A protein surface that mixes exposed hydrocarbon with charges of both signs poses a chemical problem: a binder has to cover the oily groups without stranding the charged ones away from water. The site considered here, on a HIT family protein from Alphaproteobacteria, is such a surface, and the binder is a nanobody.

Target sequence: MLIDKPIGRLTNFYLLGSIEPDRPAQSLVVPFRHMATLFELNSAEWAELGNALQVAKSFLDPFRPSGWTIGWNVGAIAGQEVFHAHLHVVARFAEEPTAGRGIHALFRTP

Starting nanobody: EVQLQASGGGLVQAGGSLRLSCAASGSGFRILMWAWYRQSPGKERELVAKSLAGRISYADSVKGRFTISNDAAKNTVDLQMNSLKPEDTAVYYCNAVYLDTGTEPATVGDVWGQGTQVTVSS

Predicted complex (target, then binder):
């Protein structure tokens, strides 16, 4: 249960929380300036991204995750559905059915 | 401000059962995660059971004997403890992680009950 909620605001990015029954808990790091992909971030945005990542992590730390999967979907073929850049910071837990499966799972057949 | 009140502990013989309850009170919040932890003297606090967004998990040592359940309408969580063993003796703590909806931007809170003693005699 729950929904996308604003959890913070920095100079170049805002942060959302996404906690739903059938999906892993995550934070999203979203630039205020419109661009489709991370490859279009400017130098100030790149310089702030580390701090943004730490803030995004701190929103999820109370859940005591065992690990993290962090990444961008870039382009529709890679799963991007909203064409405004956003970084996924996903909390991972030992008890989840997919524990141990990260980005490398893309190389496995259905 | 969210507060947790735990209850239901006590003394029970090995093989017996107890039910712990924990209630959250306050305003402007939504519980995102419930957990039960326990701590024996000289040991670190350990996770016993967890319910996060409907996903439930248990420590290996209690699987099949303990059941966590919650009531979203009442903002309560219970831990049904069956087939109790002397090694289950500990102070049990409920824990909740909640969304504070009374602020913009919203924040996540992490709150603990005061603990309740469970003693299992042989």
């Amino acid at each position: 249960m729950l929904i996308d909620k604003p959890i913070g605001r920095l100079t170049n990015f805002y942060l959302l929380g996404s906690i739903e029954p059938d999906r892993p808990a995550q934070s999203l790091v979203v630039p205020f300036r419109h661009m489709a992909t991370l490859f279009e971030l400017n130098s100030a945005e790149w310089a702030e991204l580390g701090n943004a990542l730490q803030v995004a992590k701190s929103f999820l730390d109370p859940f005591r995750p065992s690990g993290w999967t962090i990444g961008w979907n870039v382009g529709a073929i890679a799963g991007q559905e909203v064409f405004h850049a956003h970084l996924h910071v996903v909390a991972r837990f030992a008890e989840e059915p997919t524990a141990g499966r990260g980005i490398h799972a893309l190389f496995r057949t259905p | 401000e969210v507060q947790l009140q735990a209850s239901g502990g006590g003394l029970v013989q090995a093989g017996g059962s107890l039910r712990l309850s924990c209630a959250a009170s306050g305003s402007g919040f939504r519980i995102l995660m419930w957990a039960w932890y326990r701590q024996s003297p000289g040991k670190e606090r350990e996770l016993v059971a967890k319910s996060l967004a409907g996903r439930i998990s248990y420590a290996d040592s209690v699987k099949g004997r303990f059941t966590i359940s919650n009531d979203a309408a009442k903002n309560t969580v219970d831990l049904q403890m069956n087939s109790l063993k002397p090694e289950d003796t500990a102070v049990y703590y409920c824990n909740a992680v909640y969304l504070d909806t009374g602020t913009e931007p919203a924040t996540v809170g992490d709150v603990w009950g005061q603990g309740t003693q469970v003693t299992v005699s042989s």

Nothing here is measured in the laboratory; all structures and effects on binding are computational predictions. Numbering runs sequentially along each chain and follows no antibody scheme. Residues belong to the nanobody, whose binding loops are CDR1, CDR2 and CDR3, unless marked as the target's. Each variant is compared with the reference, the best design so far, which is initially the starting nanobody.

What happens when L32R in CDR1 is combined with P105G in CDR3?

Prediction: The pair is predicted to be neutral, and the reference stays. R32 keeps leucine's contact with target F63 and adds a salt bridge to target E20, plus packing and a backbone hydrogen bond at target I19. Glycine gives up proline's contacts with target I7 and G8, so gains and losses may cancel.

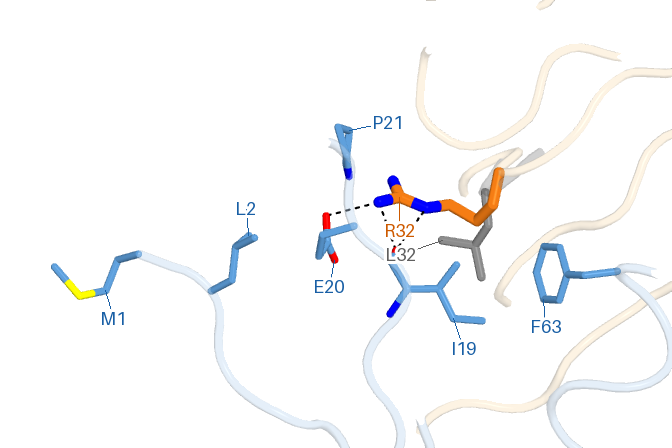
L32R near target I19, E20 and F63, with the old side chain gray, the new one orange and target residues blue. These views use one predicted model apiece and draw its polar contacts as dashes; some don't hold up in repeat predictions, and the text doesn't count them.

What does S57R do in CDR2?

Prediction: A neutral effect is predicted, so serine remains. Both side chains rest against target E95, and arginine forms no salt bridge despite its complementary charge.

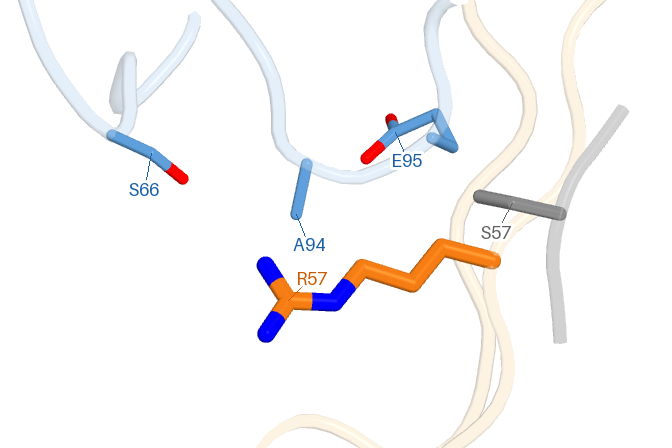
S57R beside target S66, A94 and E95.

How does R30L in CDR1 fare?

Prediction: It is predicted to be deleterious. Arginine lies against target M1, while leucine touches both target M1 and I3. The extra contact does not explain the decline, though this position may prefer a polar side chain.

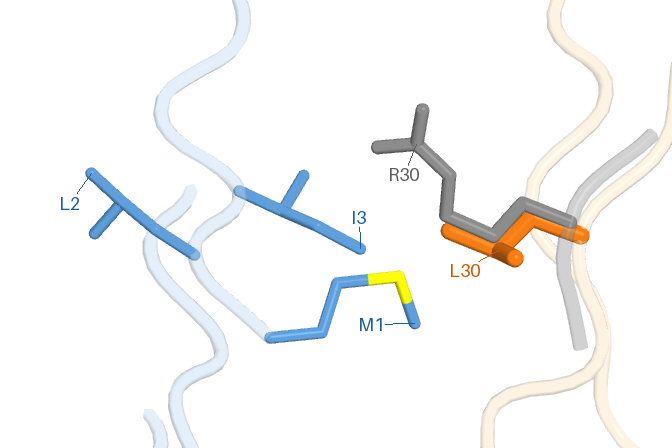
R30L with target M1, L2 and I3.

What follows from making L99V and P105F together in CDR3?

Prediction: This variant is predicted to be beneficial and becomes the reference. Valine loses leucine's contact with target K5 and only grazes target L2. Where proline meets just target I7 and G8, phenylalanine covers the stretch from target P6 to R9. The broad ring plausibly supplies the gain, but the two substitutions are not separated here.

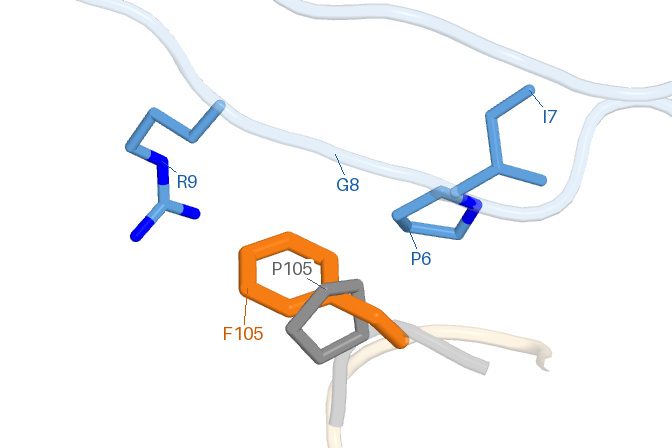
P105F alongside target P6, I7, G8 and R9.

What is the effect of S57R with V99 and F105 in place?

Prediction: Here it is predicted to be beneficial, and R57 is carried forward. Like serine, it lies against target E95, while elsewhere L32 gains contact with target L2. Attraction to the glutamate may help, but the contacts do not explain why the same substitution is neutral in the starting design.

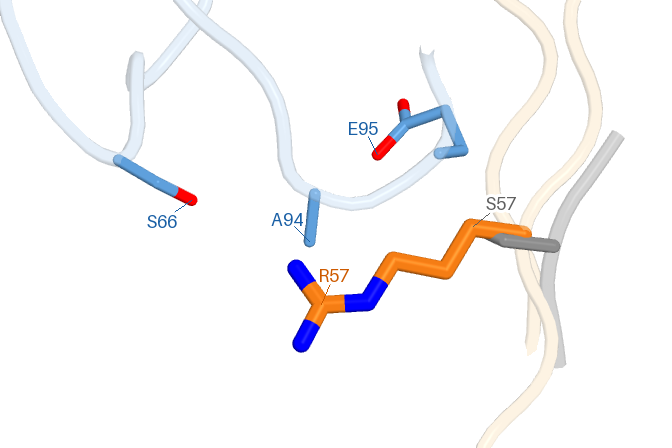
S57R near target S66, A94 and E95.

Does reversing a charge with R30E matter?

Prediction: The reversal is predicted to be neutral and is not kept. Arginine and glutamate each hydrogen-bond to the backbone of target M1. Taken with R30L, this suggests that polarity matters more here than the sign of the charge.

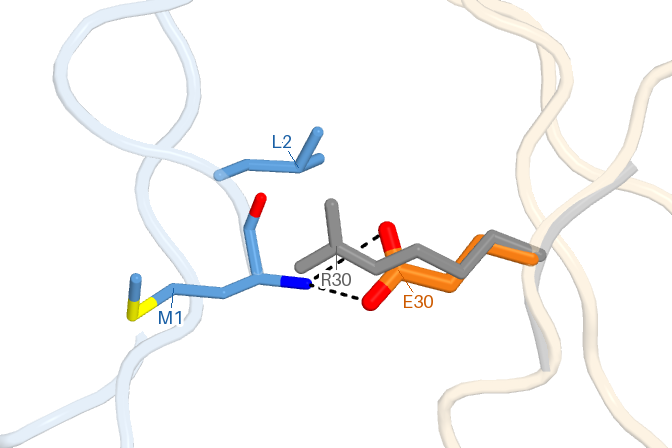
R30E next to target M1 and L2.

How does CDR3 respond to V99M with D110F?

Prediction: The combination is predicted to be strongly deleterious. Valine's packing against target L2 gives way to glancing contacts from methionine. F110 lies against target P62 and R64 but cannot make aspartate's salt bridge to that arginine, which also loses its hydrogen bond from N95. Leaving the charge unpartnered is a likely cost, although V99M may contribute.

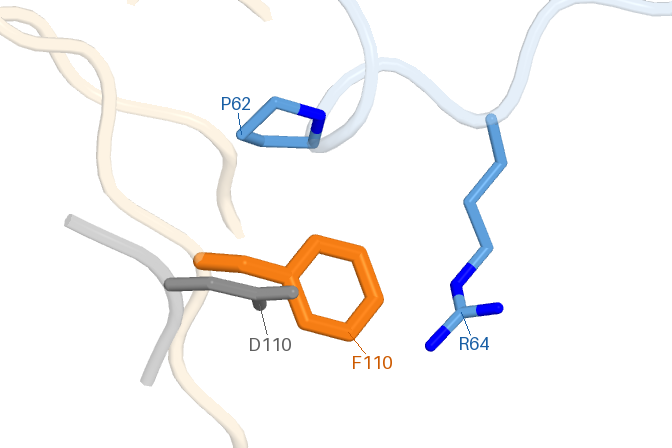
D110F with target P62 and R64.

What about R55Q in CDR2 together with D110M?

Prediction: A strongly deleterious effect is predicted. Q55, like arginine, only brushes the area around target E95 and E96, but it brings no positive charge. M110 loses the salt bridge to target R64 and finds no lasting contact. Either substitution could be responsible, since each removes a charge that complements the nearby target surface.

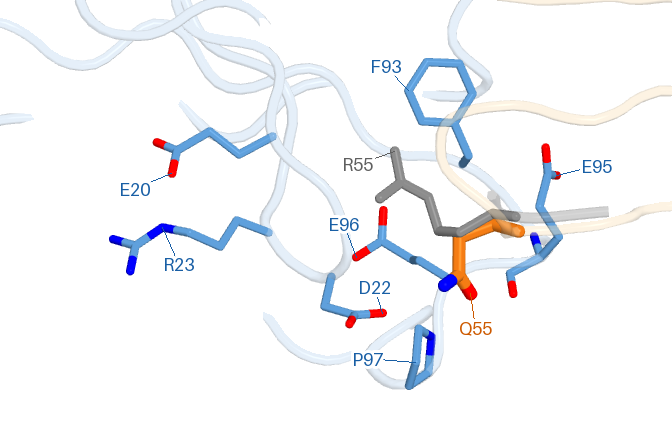
R55Q among target D22, R23, E95, E96 and P97.

What comes of placing two aromatic rings in CDR1 with R30F and L32W?

Prediction: The variant is predicted to be deleterious. F30 trades a hydrogen bond to the backbone of target M1 for packing against target M1, L2 and I19. W32 keeps target I19 and F63, leaves target L2 and reaches target A25 and F93. However, L52 loses target F63, and E104 loses its salt bridge to target R9, so the added bulk may unsettle the fit.

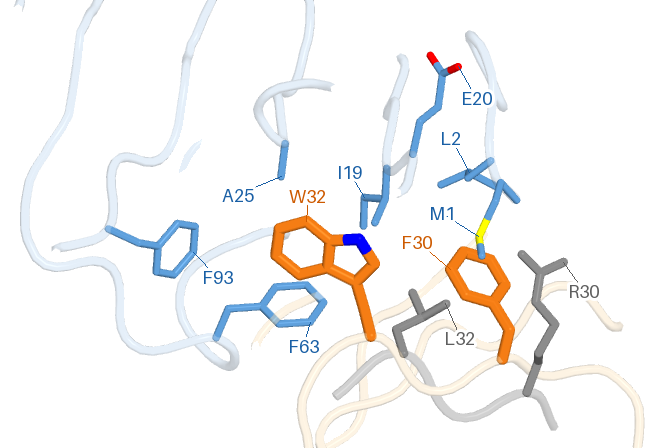
L32W and R30F near target M1, L2, I19, A25, F63 and F93.

What if F105G removes the side chain at position 105?

Prediction: This is predicted to be strongly deleterious. The ring's coverage of target P6 through R9 shrinks to a faint touch on target P6, and the salt bridge between E104 and target R9 disappears. This single substitution supports an important role for F105, probably in packing and perhaps also in limiting loop flexibility.

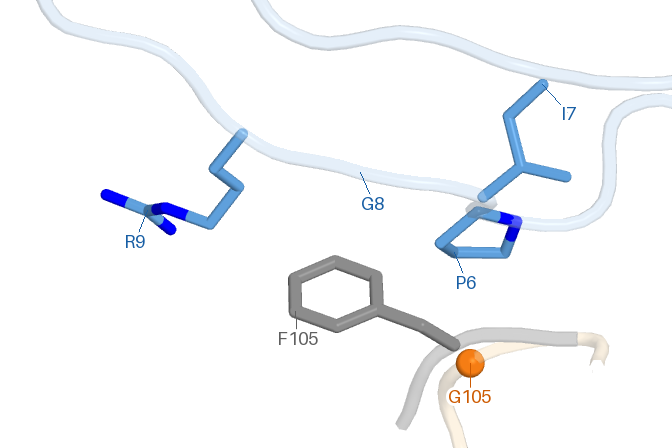
F105G beside target P6, I7, G8 and R9.

How does A53L in CDR2 affect the design?

Prediction: The substitution is predicted to be beneficial and joins the reference. Alanine contacts target M1, whereas leucine settles against target L2, I19, E20 and P21. V108 also gains contact with target F63. The longer, branched side chain probably buries a largely nonpolar patch beyond alanine's reach.

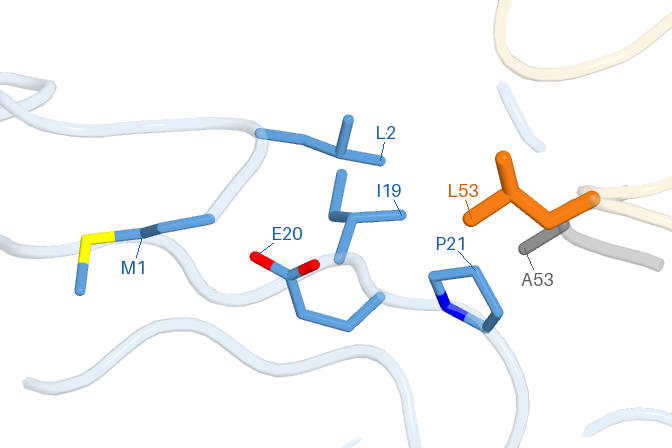
A53L with target L2, I19, E20 and P21.

What results from M33V in CDR1 plus K50F in CDR2?

Prediction: Together they are predicted to be strongly deleterious. Valine retains methionine's contact with target F63, but F50 only skims that ring and forfeits lysine's salt bridge to target E95. A new hydrogen bond from Y37 to target R64 does not compensate. The lost charge pair is a plausible cause, though neither substitution is tested alone.

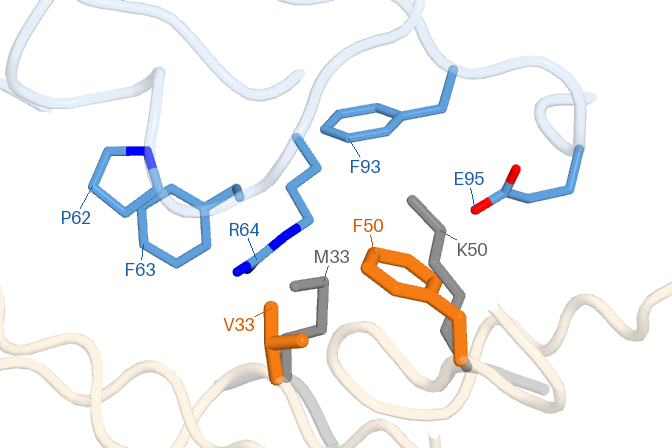
K50F and M33V near target F63, R64 and E95.

What does V99F do?

Prediction: The predicted effect is strongly deleterious. In the current reference, valine sits against target I3. Phenylalanine contacts target K5 and F59 instead, and L53 loses touch with target E20. The ring may be too large to fit without shifting other parts of the interface.

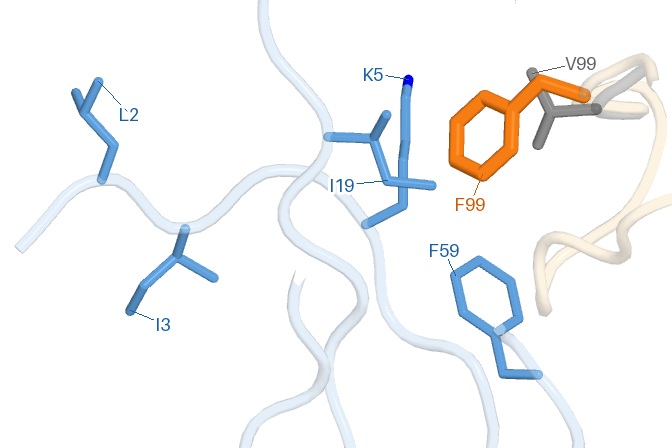
V99F among target L2, I3, K5 and F59.

How does R55Y compare with the reference?

Prediction: It is predicted to be strongly deleterious. Tyrosine keeps arginine's contact with target E95 and adds target P97, but L53 loses target E20 and P21. The cost may come from removing a positive charge beside acidic residues, from disturbing L53, or from both.

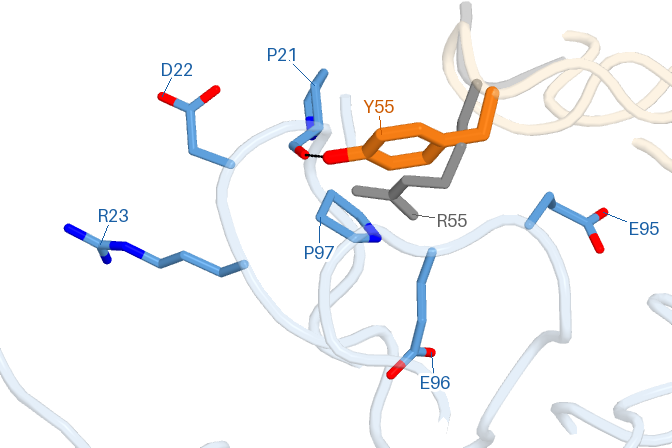
R55Y near target P21, E95, E96 and P97.

What happens when R55T accompanies V108N in CDR3?

Prediction: This pair is predicted to be strongly deleterious. Threonine still touches target E95, but lacks arginine's charge. Valine spans target F59, P62 and F63, whereas asparagine keeps only target F59, adding a hydrogen bond to its backbone. A polar amide probably suits this oily patch poorly, although its share of the loss is unknown.

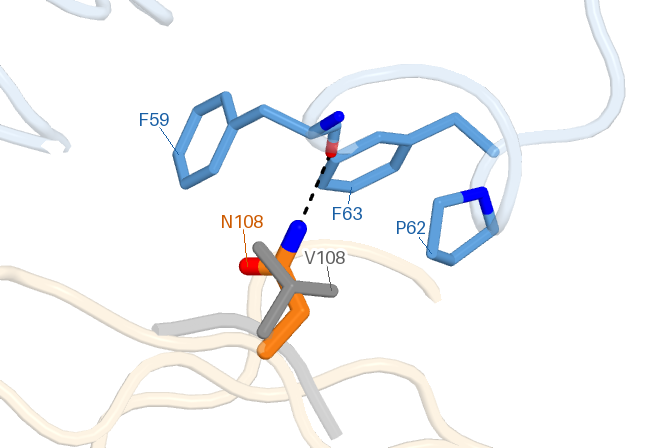
V108N with target F59, P62 and F63.

What is the outcome of M33W?

Prediction: A strongly deleterious result is predicted. Methionine rests against target F63, but with tryptophan the complex cannot be modelled reliably. The bulky ring may not fit, though there are no dependable contacts to confirm this.

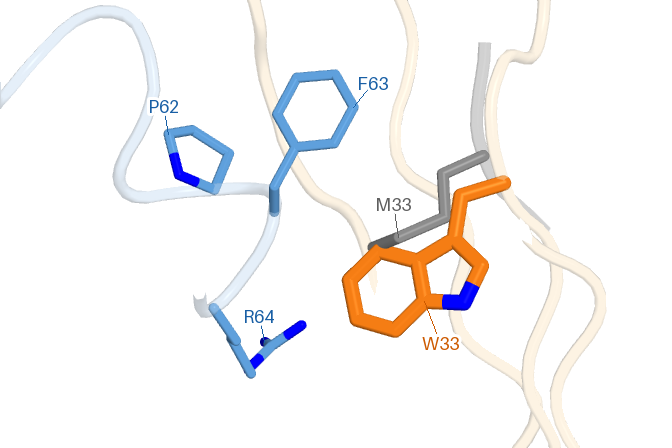
M33W beside target P62, F63 and R64.

How do R30W and L53Q act together?

Prediction: They are predicted to be strongly deleterious. Tryptophan keeps arginine's contact with target L2 and adds target M1. Glutamine leaves target L2 and hardly reaches target I19, E20 and P21, all of which leucine covers. Lost hydrophobic packing is a likely contributor, and a less polar position 30 may be another.

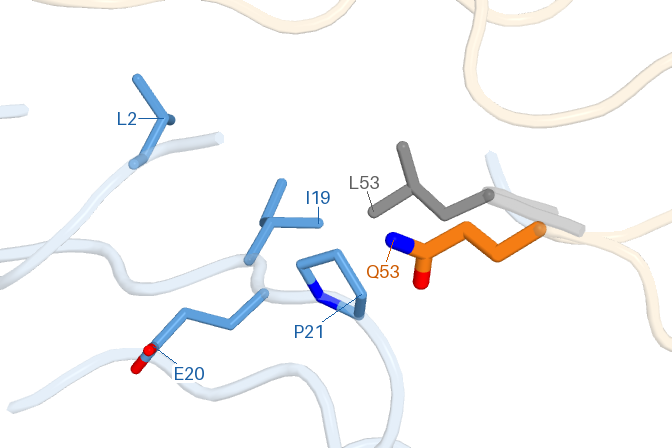
L53Q near target L2, I19, E20 and P21.

What if E104K and A106K put two lysines into CDR3?

Prediction: The effect is predicted to be strongly deleterious. K104 loses glutamate's salt bridge to target R9 and merely brushes target P6. K106 preserves alanine's backbone-to-backbone hydrogen bond with target P6 but now lies against target K5. Extra positive charge probably suits this basic stretch badly, with either lysine potentially at fault.

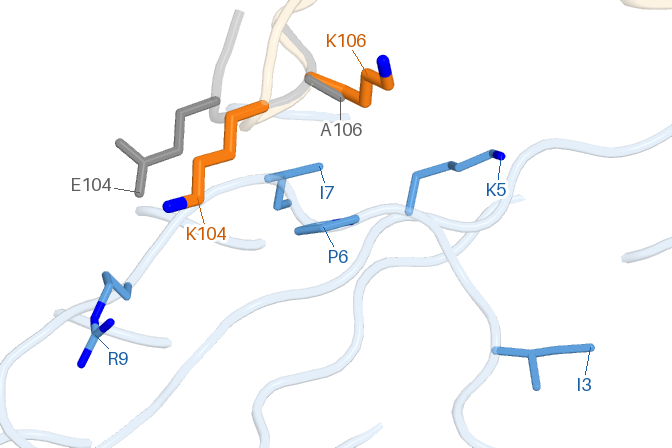
A106K and E104K alongside target K5, P6 and R9.

What does shortening a side chain with V99A do?

Prediction: It is predicted to be deleterious, so valine stays. Alanine touches target L2 in place of valine's contact with target I3. Since phenylalanine also fares worse than valine, an intermediate size seems to fit best.

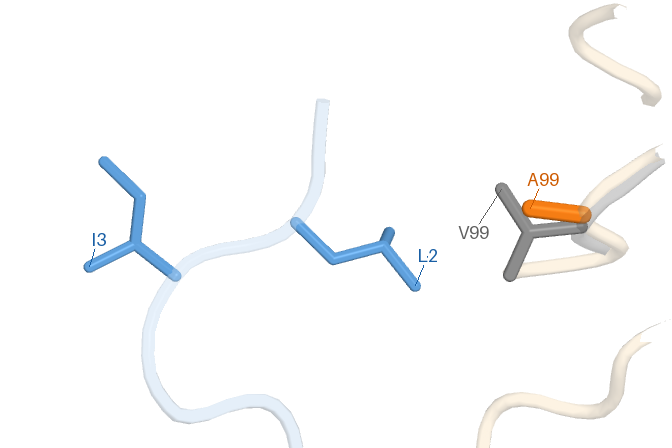
V99A with target L2 and I3.

The best design overall carries A53L, S57R, L99V and P105F. Together these substitutions are predicted to be strongly beneficial relative to the start, and the interface is modelled with confidence.

Final nanobody: EVQLQASGGGLVQAGGSLRLSCAASGSGFRILMWAWYRQSPGKERELVAKSLLGRIRYADSVKGRFTISNDAAKNTVDLQMNSLKPEDTAVYYCNAVYVDTGTEFATVGDVWGQGTQVTVSS

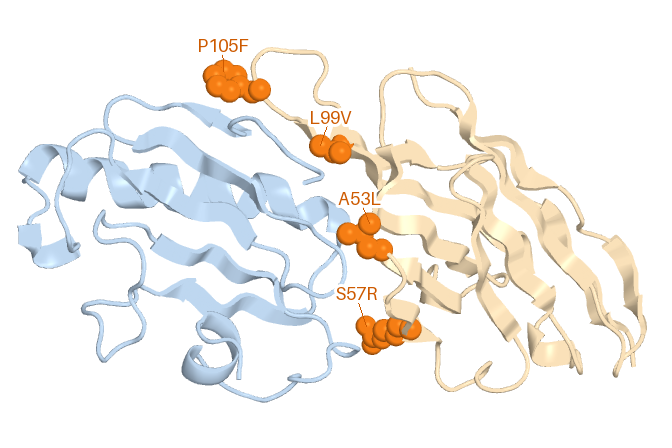
The whole final complex, with the target pale blue, the nanobody pale orange and the side chains changed by A53L, S57R, L99V and P105F as orange spheres.

What does this target want from a binder?

The predictions favor hydrophobic side chains sized to each patch: an aromatic F105 along target P6 to R9, L53 against target L2 and I19 to P21, and a compact V99 by target I3. L32, M33, L52, V97 and V108 form a nonpolar cluster around target F63, while the backbone of A106 hydrogen-bonds to that of target P6.

Around this packing, the predictions favor complementary charge. K50, R55 and R57 face target E95, E104 pairs with target R9, and D110 pairs with target R64, supported by N95. The evidence for positions 50, 104, 108 and 110 comes only from double substitutions, so their individual importance is less certain. Position 30 accepts either charge but does less well with leucine.

The predictions argue against large rings at positions 33 and 99, against trimming 99 to alanine or 105 to glycine, against polar amides at 53 and 108, and against giving up a matched charge for extra nonpolar contact.